The target is the MyTH4 domain of rat pleckstrin homology domain-containing family H member 3: HTSSALYAPLLPLPYEVSAPGPGYAPLREEAVRLFLALQALEGARRPGPLMQGVLQTCRDLPALQDELFLQLAKQTSGPAGPPGLPATQDPAALRYWQLLTCMSCTFRPGGAVRGHLLGHLERTEQALPDSELAEYARFIRKALGRTRGRELVPSLAEISALS

The starting binder was a 119-residue nanobody: QLQLVESGGGLVQPGGSLRLSCEASGFTVRNYKIYWYRQAPGKQRELVAFINSFGSTNYADSVKGRFTISRDNAKNTVYLQMNSLRPEDTAIYYCAKLKPSLGPKVDYWGKGTPVTVSS

The two are predicted to dock like this:
């Protein structure tokens, strides 16, 4: 769980990659905007539209998908030490799990990121077997096992069904 | 084996009160989001209220200010306190624990407890 006010990408981003069209800044700048959106999710009065905006950015800018998967893995891990305990029963932690669920149903992470996520999910299930977070982890692991993602990001109604 | 058992329903006059109980076994209620739904004859089940794992609550607009969901962790039980009951509150009330899903998905339902509000 990273709560730092200062952001740096977890993965090297291609510096030569431009945004695909109007409305997007260069890739590193958009990565910062996604990180700020994740921080804003903690206190958002309307988390559904914010989550959907993050998902749409990842649809439009596929190079950010793995970065966001890793950021969400960090935000859904314990505050310190090995990632064996998910974030506490903090309302913000649940919102990160919900967004990770949407990401996992919509996009396919790269091979190394997928392996990291599966390990994180397994550790969550083992550490907190009698918990809502373990149920999210099981659902996400199942979603990651599929060979195809979704063409469209989840609707506001679908995101609301998680919350 | 997971179970949810509702109780406390009955017949009450308009303006009256009832407290429904949902006792869980096989899992710890404080660790999950627990819902109350109701289903009137000939209608679809509708959400009444939920309490999530950190204790936050949410209510359908039709019951706000009249119903209160709460939890007793020592008894592994969730309650629905229903005040100022109206005839339109007549329904079978169910507690539920739902799985995360992008679509509707029922994990566990209780058998329901009937509530009738009539003069």
């Amino acid at each position: 769980h990273t709560s730092s006010a200062l952001y740096a990408p977890l993965l090297p981003l291609p510096y030569e990659v431009s945004a695909p069209g109007p409305g997007y800044a260069p890739l590193r700048e958009e990565a910062v905007r996604l990180f700020l959106a994740l921080q804003a999710l903690e206190g958002a009065r309307r988390p559904g539209p914010l989550m959907q905006g993050v998902l749409q950015t990842c649809r439009d800018l596929p190079a950010l998908q793995d970065e966001l998967f890793l950021q969400l893995a960090k935000q859904t891990s314990g505050p310190a030490g090995p990632p064996g305990l998910p974030a506490t029963q903090d309302p913000a932690a649940l919102r990160y799990w919900q967004l990770l669920t949407c990401m996992s149903c919509t996009f396919r992470p790269g091979g190394a990121v997928r392996g990291h996520l599966l390990g994180h999910l397994e550790r969550t299930e083992q550490a907190l077997p009698d918990s809502e977070l373990a149920e999210y982890a099981r659902f996400i692991r199942k979603a990651l096992g599929r060979t195809r993602g979704r063409e469209l990001v989840p609707s506001l109604a679908e995101i609301s069904a998680l919350s | 084996q997971l179970q949810l058992v509702e109780s406390g329903g009955g017949l009450v006059q308009p303006g009256g009160s009832l407290r429904l109980s949902c006792e869980a076994s096989g899992f710890t209620v404080r660790n999950y989001k627990i819902y109350w739904y109701r289903q009137a004859p000939g209608k679809q089940r509708e959400l009444v209220a939920f309490i999530n794992s950190f204790g936050s609550t949410n209510y359908a607009d039709s019951v706000k200010g009249r119903f209160t969901i709460s939890r007793d962790n020592a008894k592994n039980t969730v309650y629905l306190q229903m005040n100022s009951l109206r005839p339109e509150d007549t329904a079978i009330y169910y507690c539920a624990k739902l799985k995360p899903s992008l679509g509707p998905k029922v994990d566990y339902w209780g058998k329901g407890t009937p509530v009738t509000v009539s003069s």

The site centred on the target's acidic Asp130, Glu132 and Glu135. Binder Thr28, Asn31, Tyr32 and Lys33 in CDR1 hydrogen-bonded along this stretch, and binder Lys97 formed a salt bridge with Glu135. In CDR2, Phe54 lay against target Asp90 and Pro91. In CDR3, Pro100 met target Glu135 and Tyr136, while Leu102 rested on target Cys105, Glu158 and Leu162.

Numbering is sequential along each chain, not by an antibody scheme. Each mutant was built on the best design so far, called the template. All structures and outcomes here are computed predictions, untested by experiment.

## Mutant 1

Introducing F54Y gave an improvement in predicted binding. The CDR2 ring kept target Pro91 and exchanged Asp90 for Gln89 and Leu94. Binder Arg30 also gained a hydrogen bond to target Gln89, and binder Ser53 to the backbone of target Thr88. Tyrosine may suit this partly polar patch by adding a hydroxyl while preserving ring packing. This became the template.

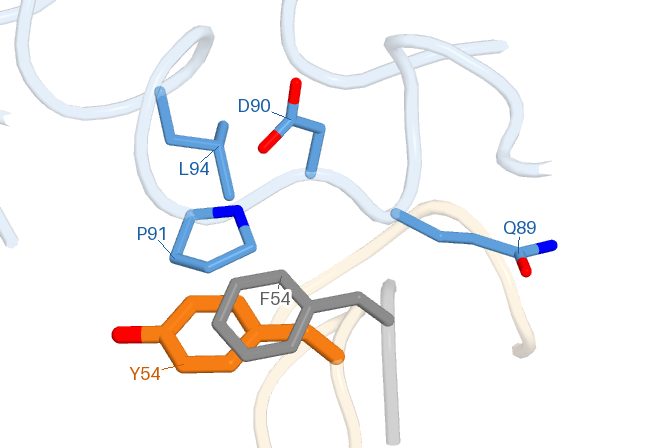
F54Y, with the old side chain gray, the new one orange, and target Gln89, Asp90, Pro91 and Leu94 blue. In every panel, a dashed line is a polar contact in that particular model; some don't hold up in repeat predictions, and the text doesn't count them.

## Mutant 2

The set T28S+Y32N+P100I+V106E underperformed the template by a wide predicted margin. No reliable pose emerged, so the new contacts were unknown. Binder Thr28 and Tyr32 had both hydrogen-bonded to target Asp130, making disruption there plausible, but no single mutation could be blamed.

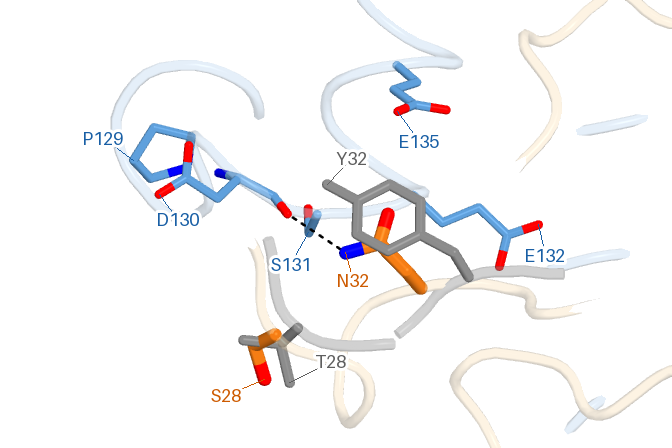
Y32N and T28S beside target Asp130, Ser131, Glu132 and Glu135.

## Mutant 3

The binder was modified through R30Q+Y35S+Y54I+P100W, and its predicted affinity fell sharply. It could not be placed with confidence. Replacing binder Arg30 and Tyr54 may have weakened the hold on target Gln89, and tryptophan may have been too bulky beside target Glu135 and Tyr136.

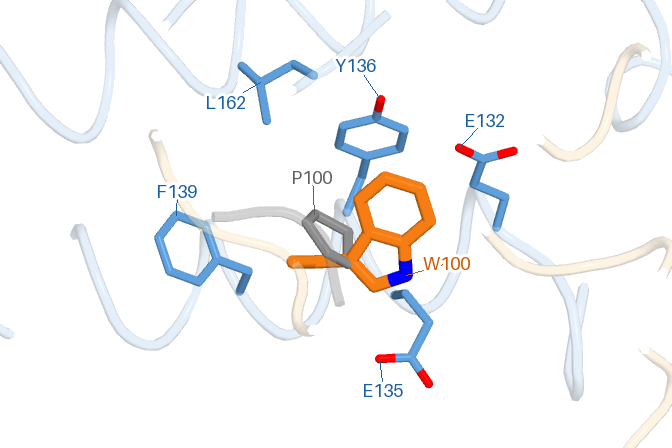
P100W beside target Glu135, Tyr136 and Phe139.

## Mutant 4

Judged against the template, Y32Q conferred greatly diminished binding in the model. Binder Tyr32 had covered target Asp130, Ser131, Glu132 and Glu135, whereas glutamine yielded no dependable pose. This template apparently relied on the tyrosine, whose broad ring a flexible amide could not replace.

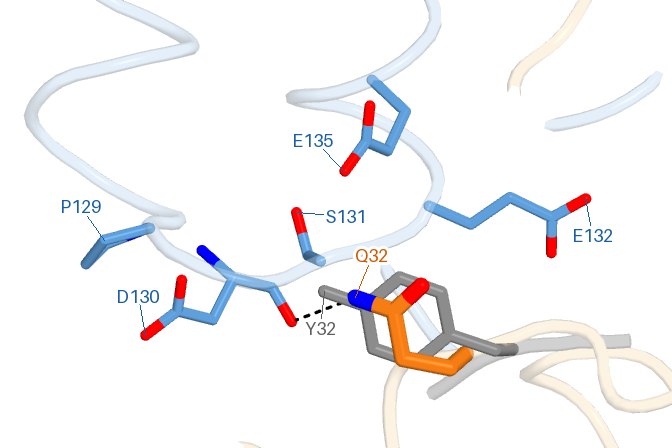
Y32Q beside target Asp130, Ser131, Glu132 and Glu135.

## Mutant 5

The F27Y+R30Y+L102H+D107V mutant was predicted to bind far less tightly than the template. Its placement was uncertain. Removing binder Asp107 from near target Glu135 should have eased charge repulsion, but any benefit was outweighed, perhaps by polar histidine replacing the leucine against target Cys105, Pro154 and Leu162.

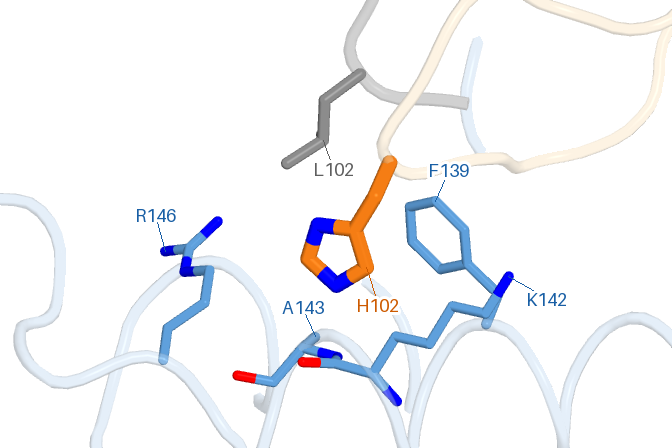
L102H near target Phe139, Lys142, Ala143 and Arg146, with the old binder overlaid on the new pose.

## Mutant 6

R30N+N31H+K33V+S53Q was computed to be strongly affinity-reducing. The replaced binder residues had all made hydrogen bonds, variously to target Thr88, Gln89, Asp130, Glu132 and Ser163. Disturbing that network probably mattered, though there was no trustworthy pose to confirm it.

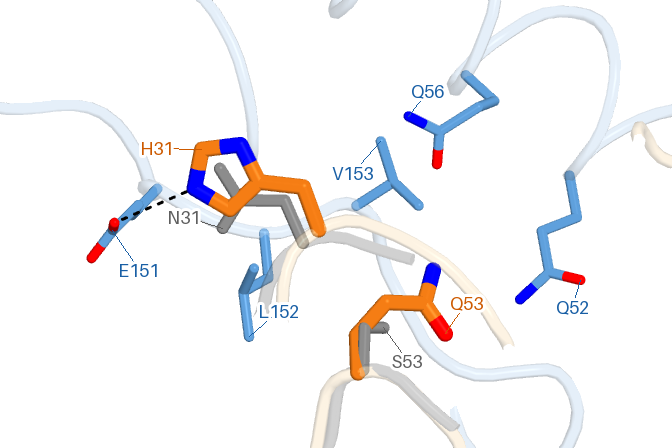
N31H and S53Q near target Gln52, Gln56 and Glu151, with the old binder overlaid on the new pose.

## Mutant 7

Introducing N31L+Y32N+L98R+S101T improved predicted binding. Binder Leu31 kept the backbone pairing with target Glu132 but lost asparagine's bonds to Thr88 and Asp130. Binder Asn32 bonded to the Asp130 backbone, giving up tyrosine's packing, and binder Thr28 and Arg30 lost their hydrogen bonds.

In CDR3, Leu98 had only grazed target Glu135, whereas Arg98 bonded to the backbone of target Ala161. Binder Thr101 stayed peripheral, while binder Phe50 and Asn52 gained packing on target Ser163 and Leu94, respectively. These additions may have offset the CDR1 losses, though no mutation was isolated. All four were carried forward.

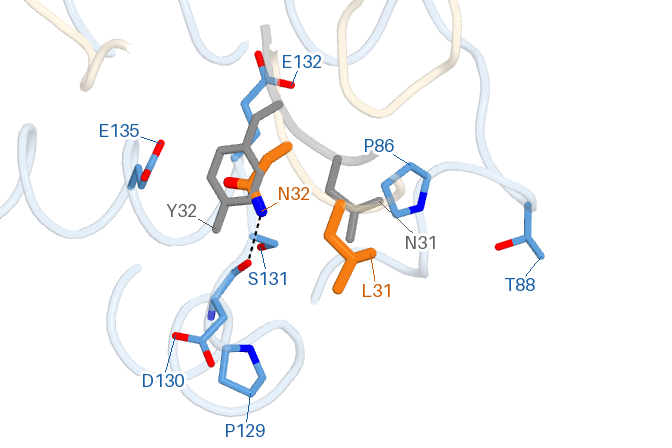
N31L and Y32N beside target Thr88, Asp130, Ser131 and Glu132.

## Mutant 8

The set T28S+P100I+V106E+D107Y outperformed the template in predicted binding. Binder Ser28 restored a backbone bond to target Asp130. Binder Ile100 retained proline's packing on target Glu135, Tyr136 and Phe139 and added a backbone hydrogen bond to Glu135, plausibly because isoleucine has the amide hydrogen that proline lacks. Binder Asn32 gained a bond to the target Glu132 backbone, while Lys33 lost its bond to target Ser163. Binder positions 106 and 107 made no lasting contact before or after.

This became the template. It contained every mutation from mutant 2, showing how much their effect depended on the surrounding sequence.

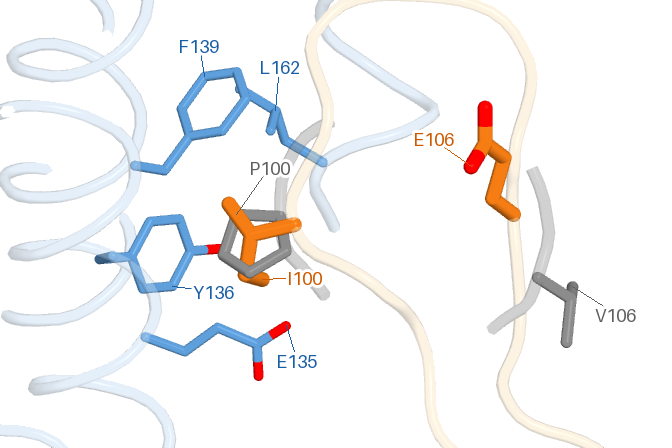
P100I and V106E, with target Glu135, Tyr136, Phe139 and Leu162.

## Mutant 9

With the binder modified through Y54F, its predicted affinity probably fell. Phenylalanine kept target Gln89 and Pro91 but lost Leu94, and binder Ile100 lost its backbone bond to target Glu135. Binder Ser53 and Arg98 gained contacts that apparently did not compensate. Although uncertain, the result agreed with mutant 1, and Tyr54 stayed.

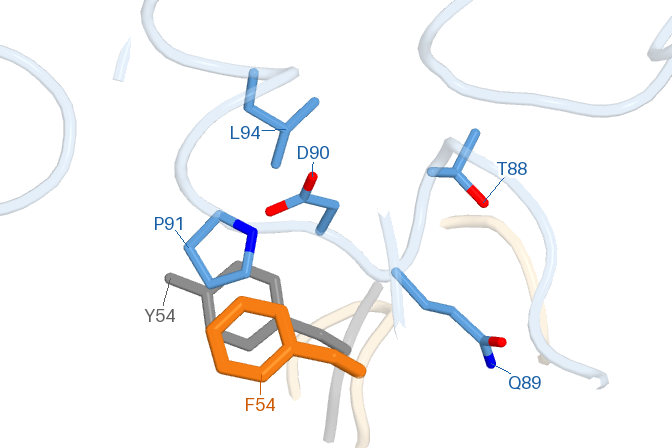
Y54F beside target Gln89, Pro91 and Leu94.

## Mutant 10

Judged against the template, L31Y conferred slightly diminished predicted binding. Tyrosine preserved leucine's contacts with target Ser131 and Glu132 and also reached Pro86 and Leu128. The contacts did not explain the small decline, and binder Leu31 was retained.

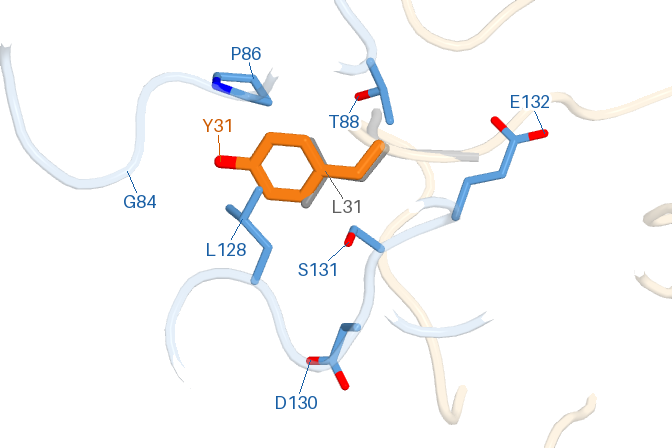
L31Y beside target Pro86, Leu128, Ser131 and Glu132.

## Mutant 11

The modelled complex with R30M+K99H+T101L+L102M was much weaker than the template's and had no well-defined arrangement. Of the replaced binder residues, only Leu102 had been closely packed, against target Cys105, Pro154, Glu158 and Leu162. Losing its branched shape was one possible cause.

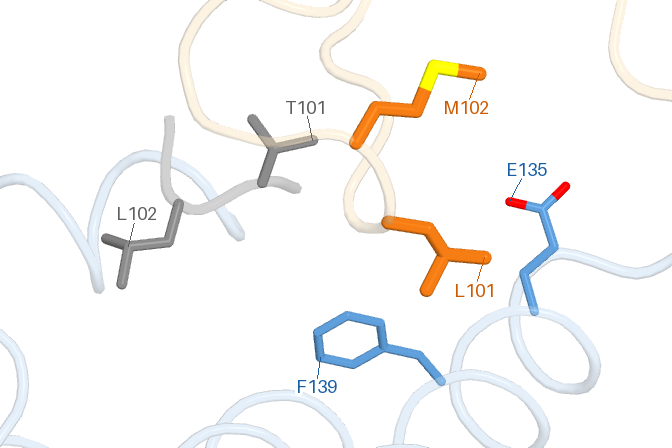
L102M and T101L near target Glu135 and Phe139, with the old binder overlaid on the new pose.

## Mutant 12

G103R was predicted to be roughly affinity-neutral. Glycine had skimmed target Glu158 and Ala161, and arginine merely brushed Ala161, forming no salt bridge. Gains at binder Tyr35 and Ser53 may have balanced losses at binder Arg98, Leu102 and Lys105. The mutation was not kept.

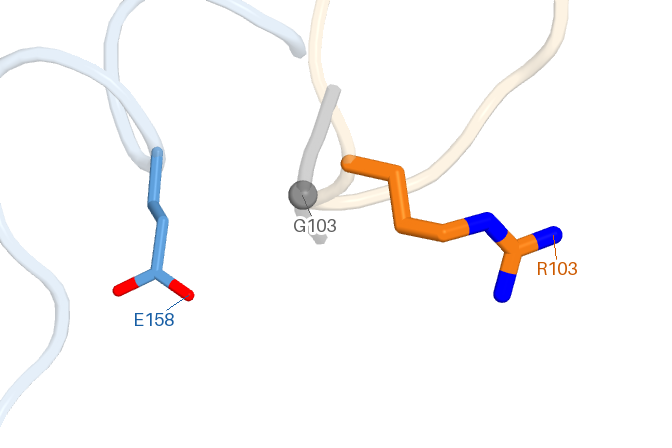
G103R beside target Glu158.

## Mutant 13

Introducing S28R+L31N+K33H+K105V brought a steep decline in predicted binding. Binder Ser28 and Leu31 had paired with the target backbone at Asp130 and Glu132, and binder Lys105 had leaned on target Ala161. The CDR1 changes may have upset that pairing, but the pose was too uncertain to tell.

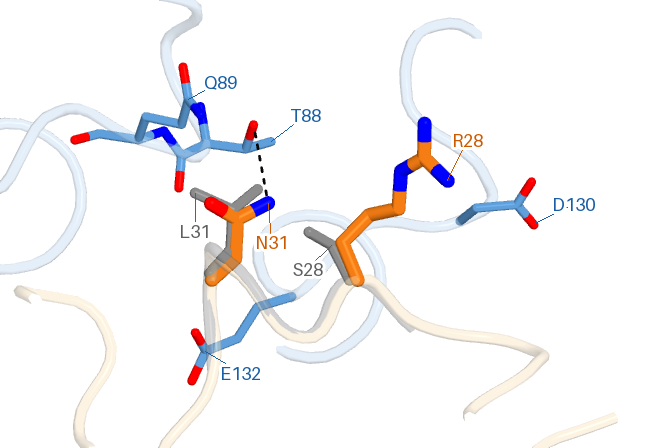
L31N and S28R near target Thr88, Gln89, Asp130 and Glu132, with the old binder overlaid on the new pose.

## Mutant 14

The set F27G+L31V+Y35E+K105Q fell far short of the template in predicted binding. No convincing complex emerged. Binder Phe27 and Tyr35 had made only glancing contact with target Asp130 and Ser163, so any cost of replacing them may have come from lost support for the binder's own loops.

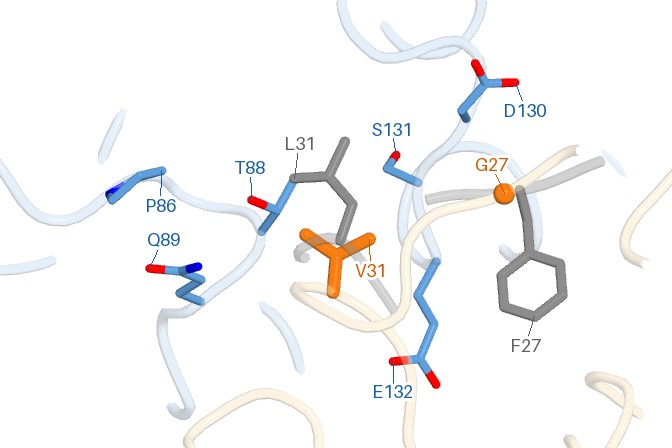
L31V and F27G near target Thr88, Asp130, Ser131 and Glu132.

## Mutant 15

After modification through K99R, predicted affinity held about steady. Neither basic side chain did more than graze target Glu135. Binder Tyr35 and Arg98 gained bonds to the target backbone at Ser163 and Leu162, while binder Tyr54 lost target Leu94. The template was unchanged.

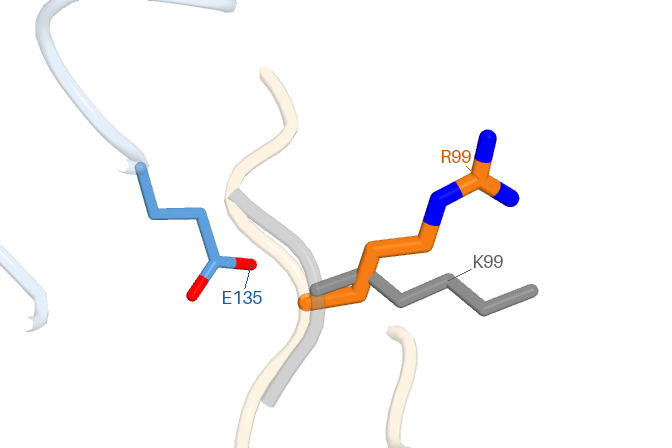
K99R beside target Glu135.

## Mutant 16

Against the template, S28K+L102Y+K105E+Y108A conferred much poorer predicted binding. The new contacts could not be assigned reliably. Tyrosine may have been too large for the patch that held binder Leu102, and reversing the charge of binder Lys105, beside target Ala161, may have suited this acidic site poorly.

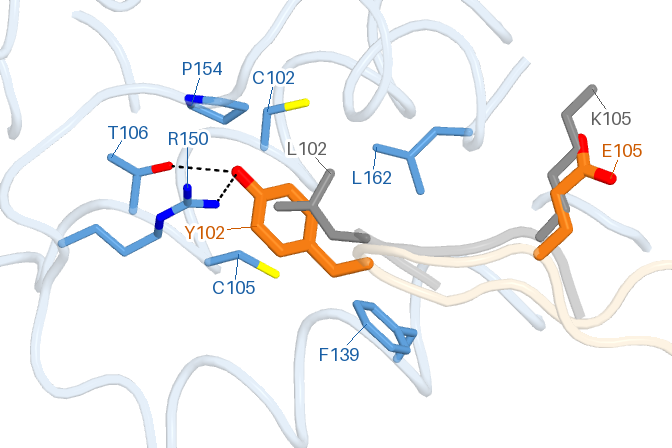
L102Y and K105E, with target Cys105, Phe139, Pro154 and Leu162.

## Mutant 17

The L31N+Y54F+R98L+T101Q mutant was predicted to bind less tightly than the template. Binder Asn31 kept leucine's contacts, Phe54 spread onto target Thr88 and Asp90, and binder Gln101 packed against target Phe139. However, binder Leu98 traded arginine's bond to target Ala161 for packing on Leu162 and Ser163. Binder Ile100 and Leu102 also lost target Phe139 and Leu162, respectively, suggesting a less favorably seated CDR3. The mutations were not kept.

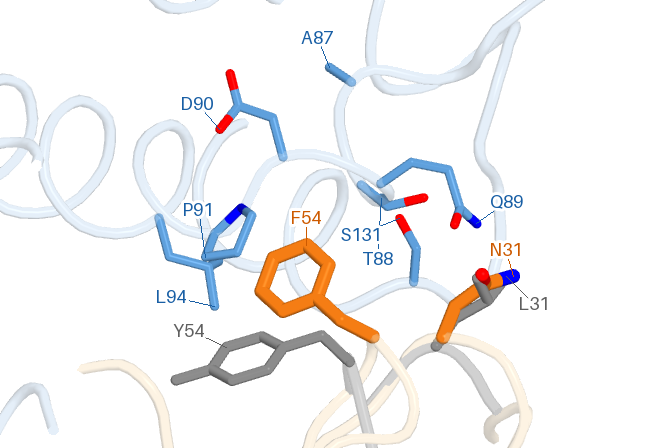
Y54F and L31N near target Thr88, Gln89, Pro91, Leu94 and Ser131.

## The resulting design

The best design was mutant 8, carrying T28S+N31L+Y32N+F54Y+L98R+P100I+S101T+V106E+D107Y. It was predicted to bind far better than the starting nanobody, with moderate confidence in the modelled interface.

Its sequence was: QLQLVESGGGLVQPGGSLRLSCEASGFSVRLNKIYWYRQAPGKQRELVAFINSYGSTNYADSVKGRFTISRDNAKNTVYLQMNSLRPEDTAIYYCAKRKITLGPKEYYWGKGTPVTVSS

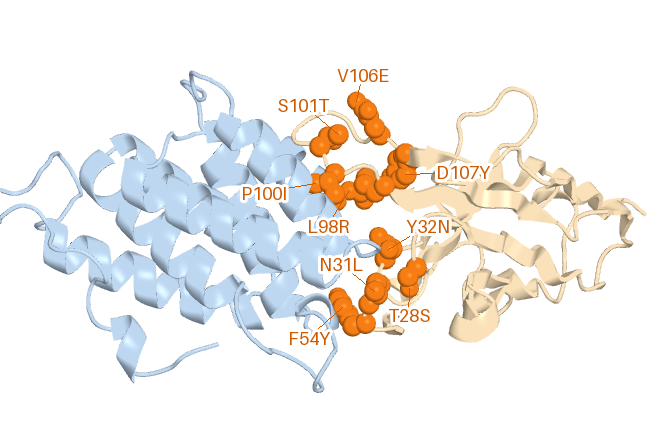
The whole final complex, with the target pale blue, the binder pale orange, and side chains that differ from the start as orange spheres.

The predictions favor a CDR1 that hydrogen-bonds to the target backbone at Asp130 and Glu132, here through small Ser28, the backbone of Leu31, and polar Asn32. Replacing binder Tyr32 succeeded only alongside N31L+L98R+S101T, so those mutations are best transferred together. In CDR2, the predictions favor Ser53 by target Thr88, and tyrosine over phenylalanine at position 54, against target Gln89, Pro91 and Leu94.

In CDR3, they favor a positive Lys97 opposite target Glu135 and a long hydrogen-bond donor, Arg98, reaching target Ala161, where binder Lys105 also packs. Branched hydrophobic side chains complete the interface, with Ile100 on target Tyr136 and Phe139, and binder Leu102 on target Cys105, Pro154 and Leu162. These CDR3 preferences are inferred from contacts and grouped mutations.

The predictions give no reason to add bulk at binder position 31 or arginine at 99 or 103. They argue for caution in replacing binder Lys33, Tyr35, Leu102 or Lys105, since every mutant that did so fared far worse, although always with other mutations present.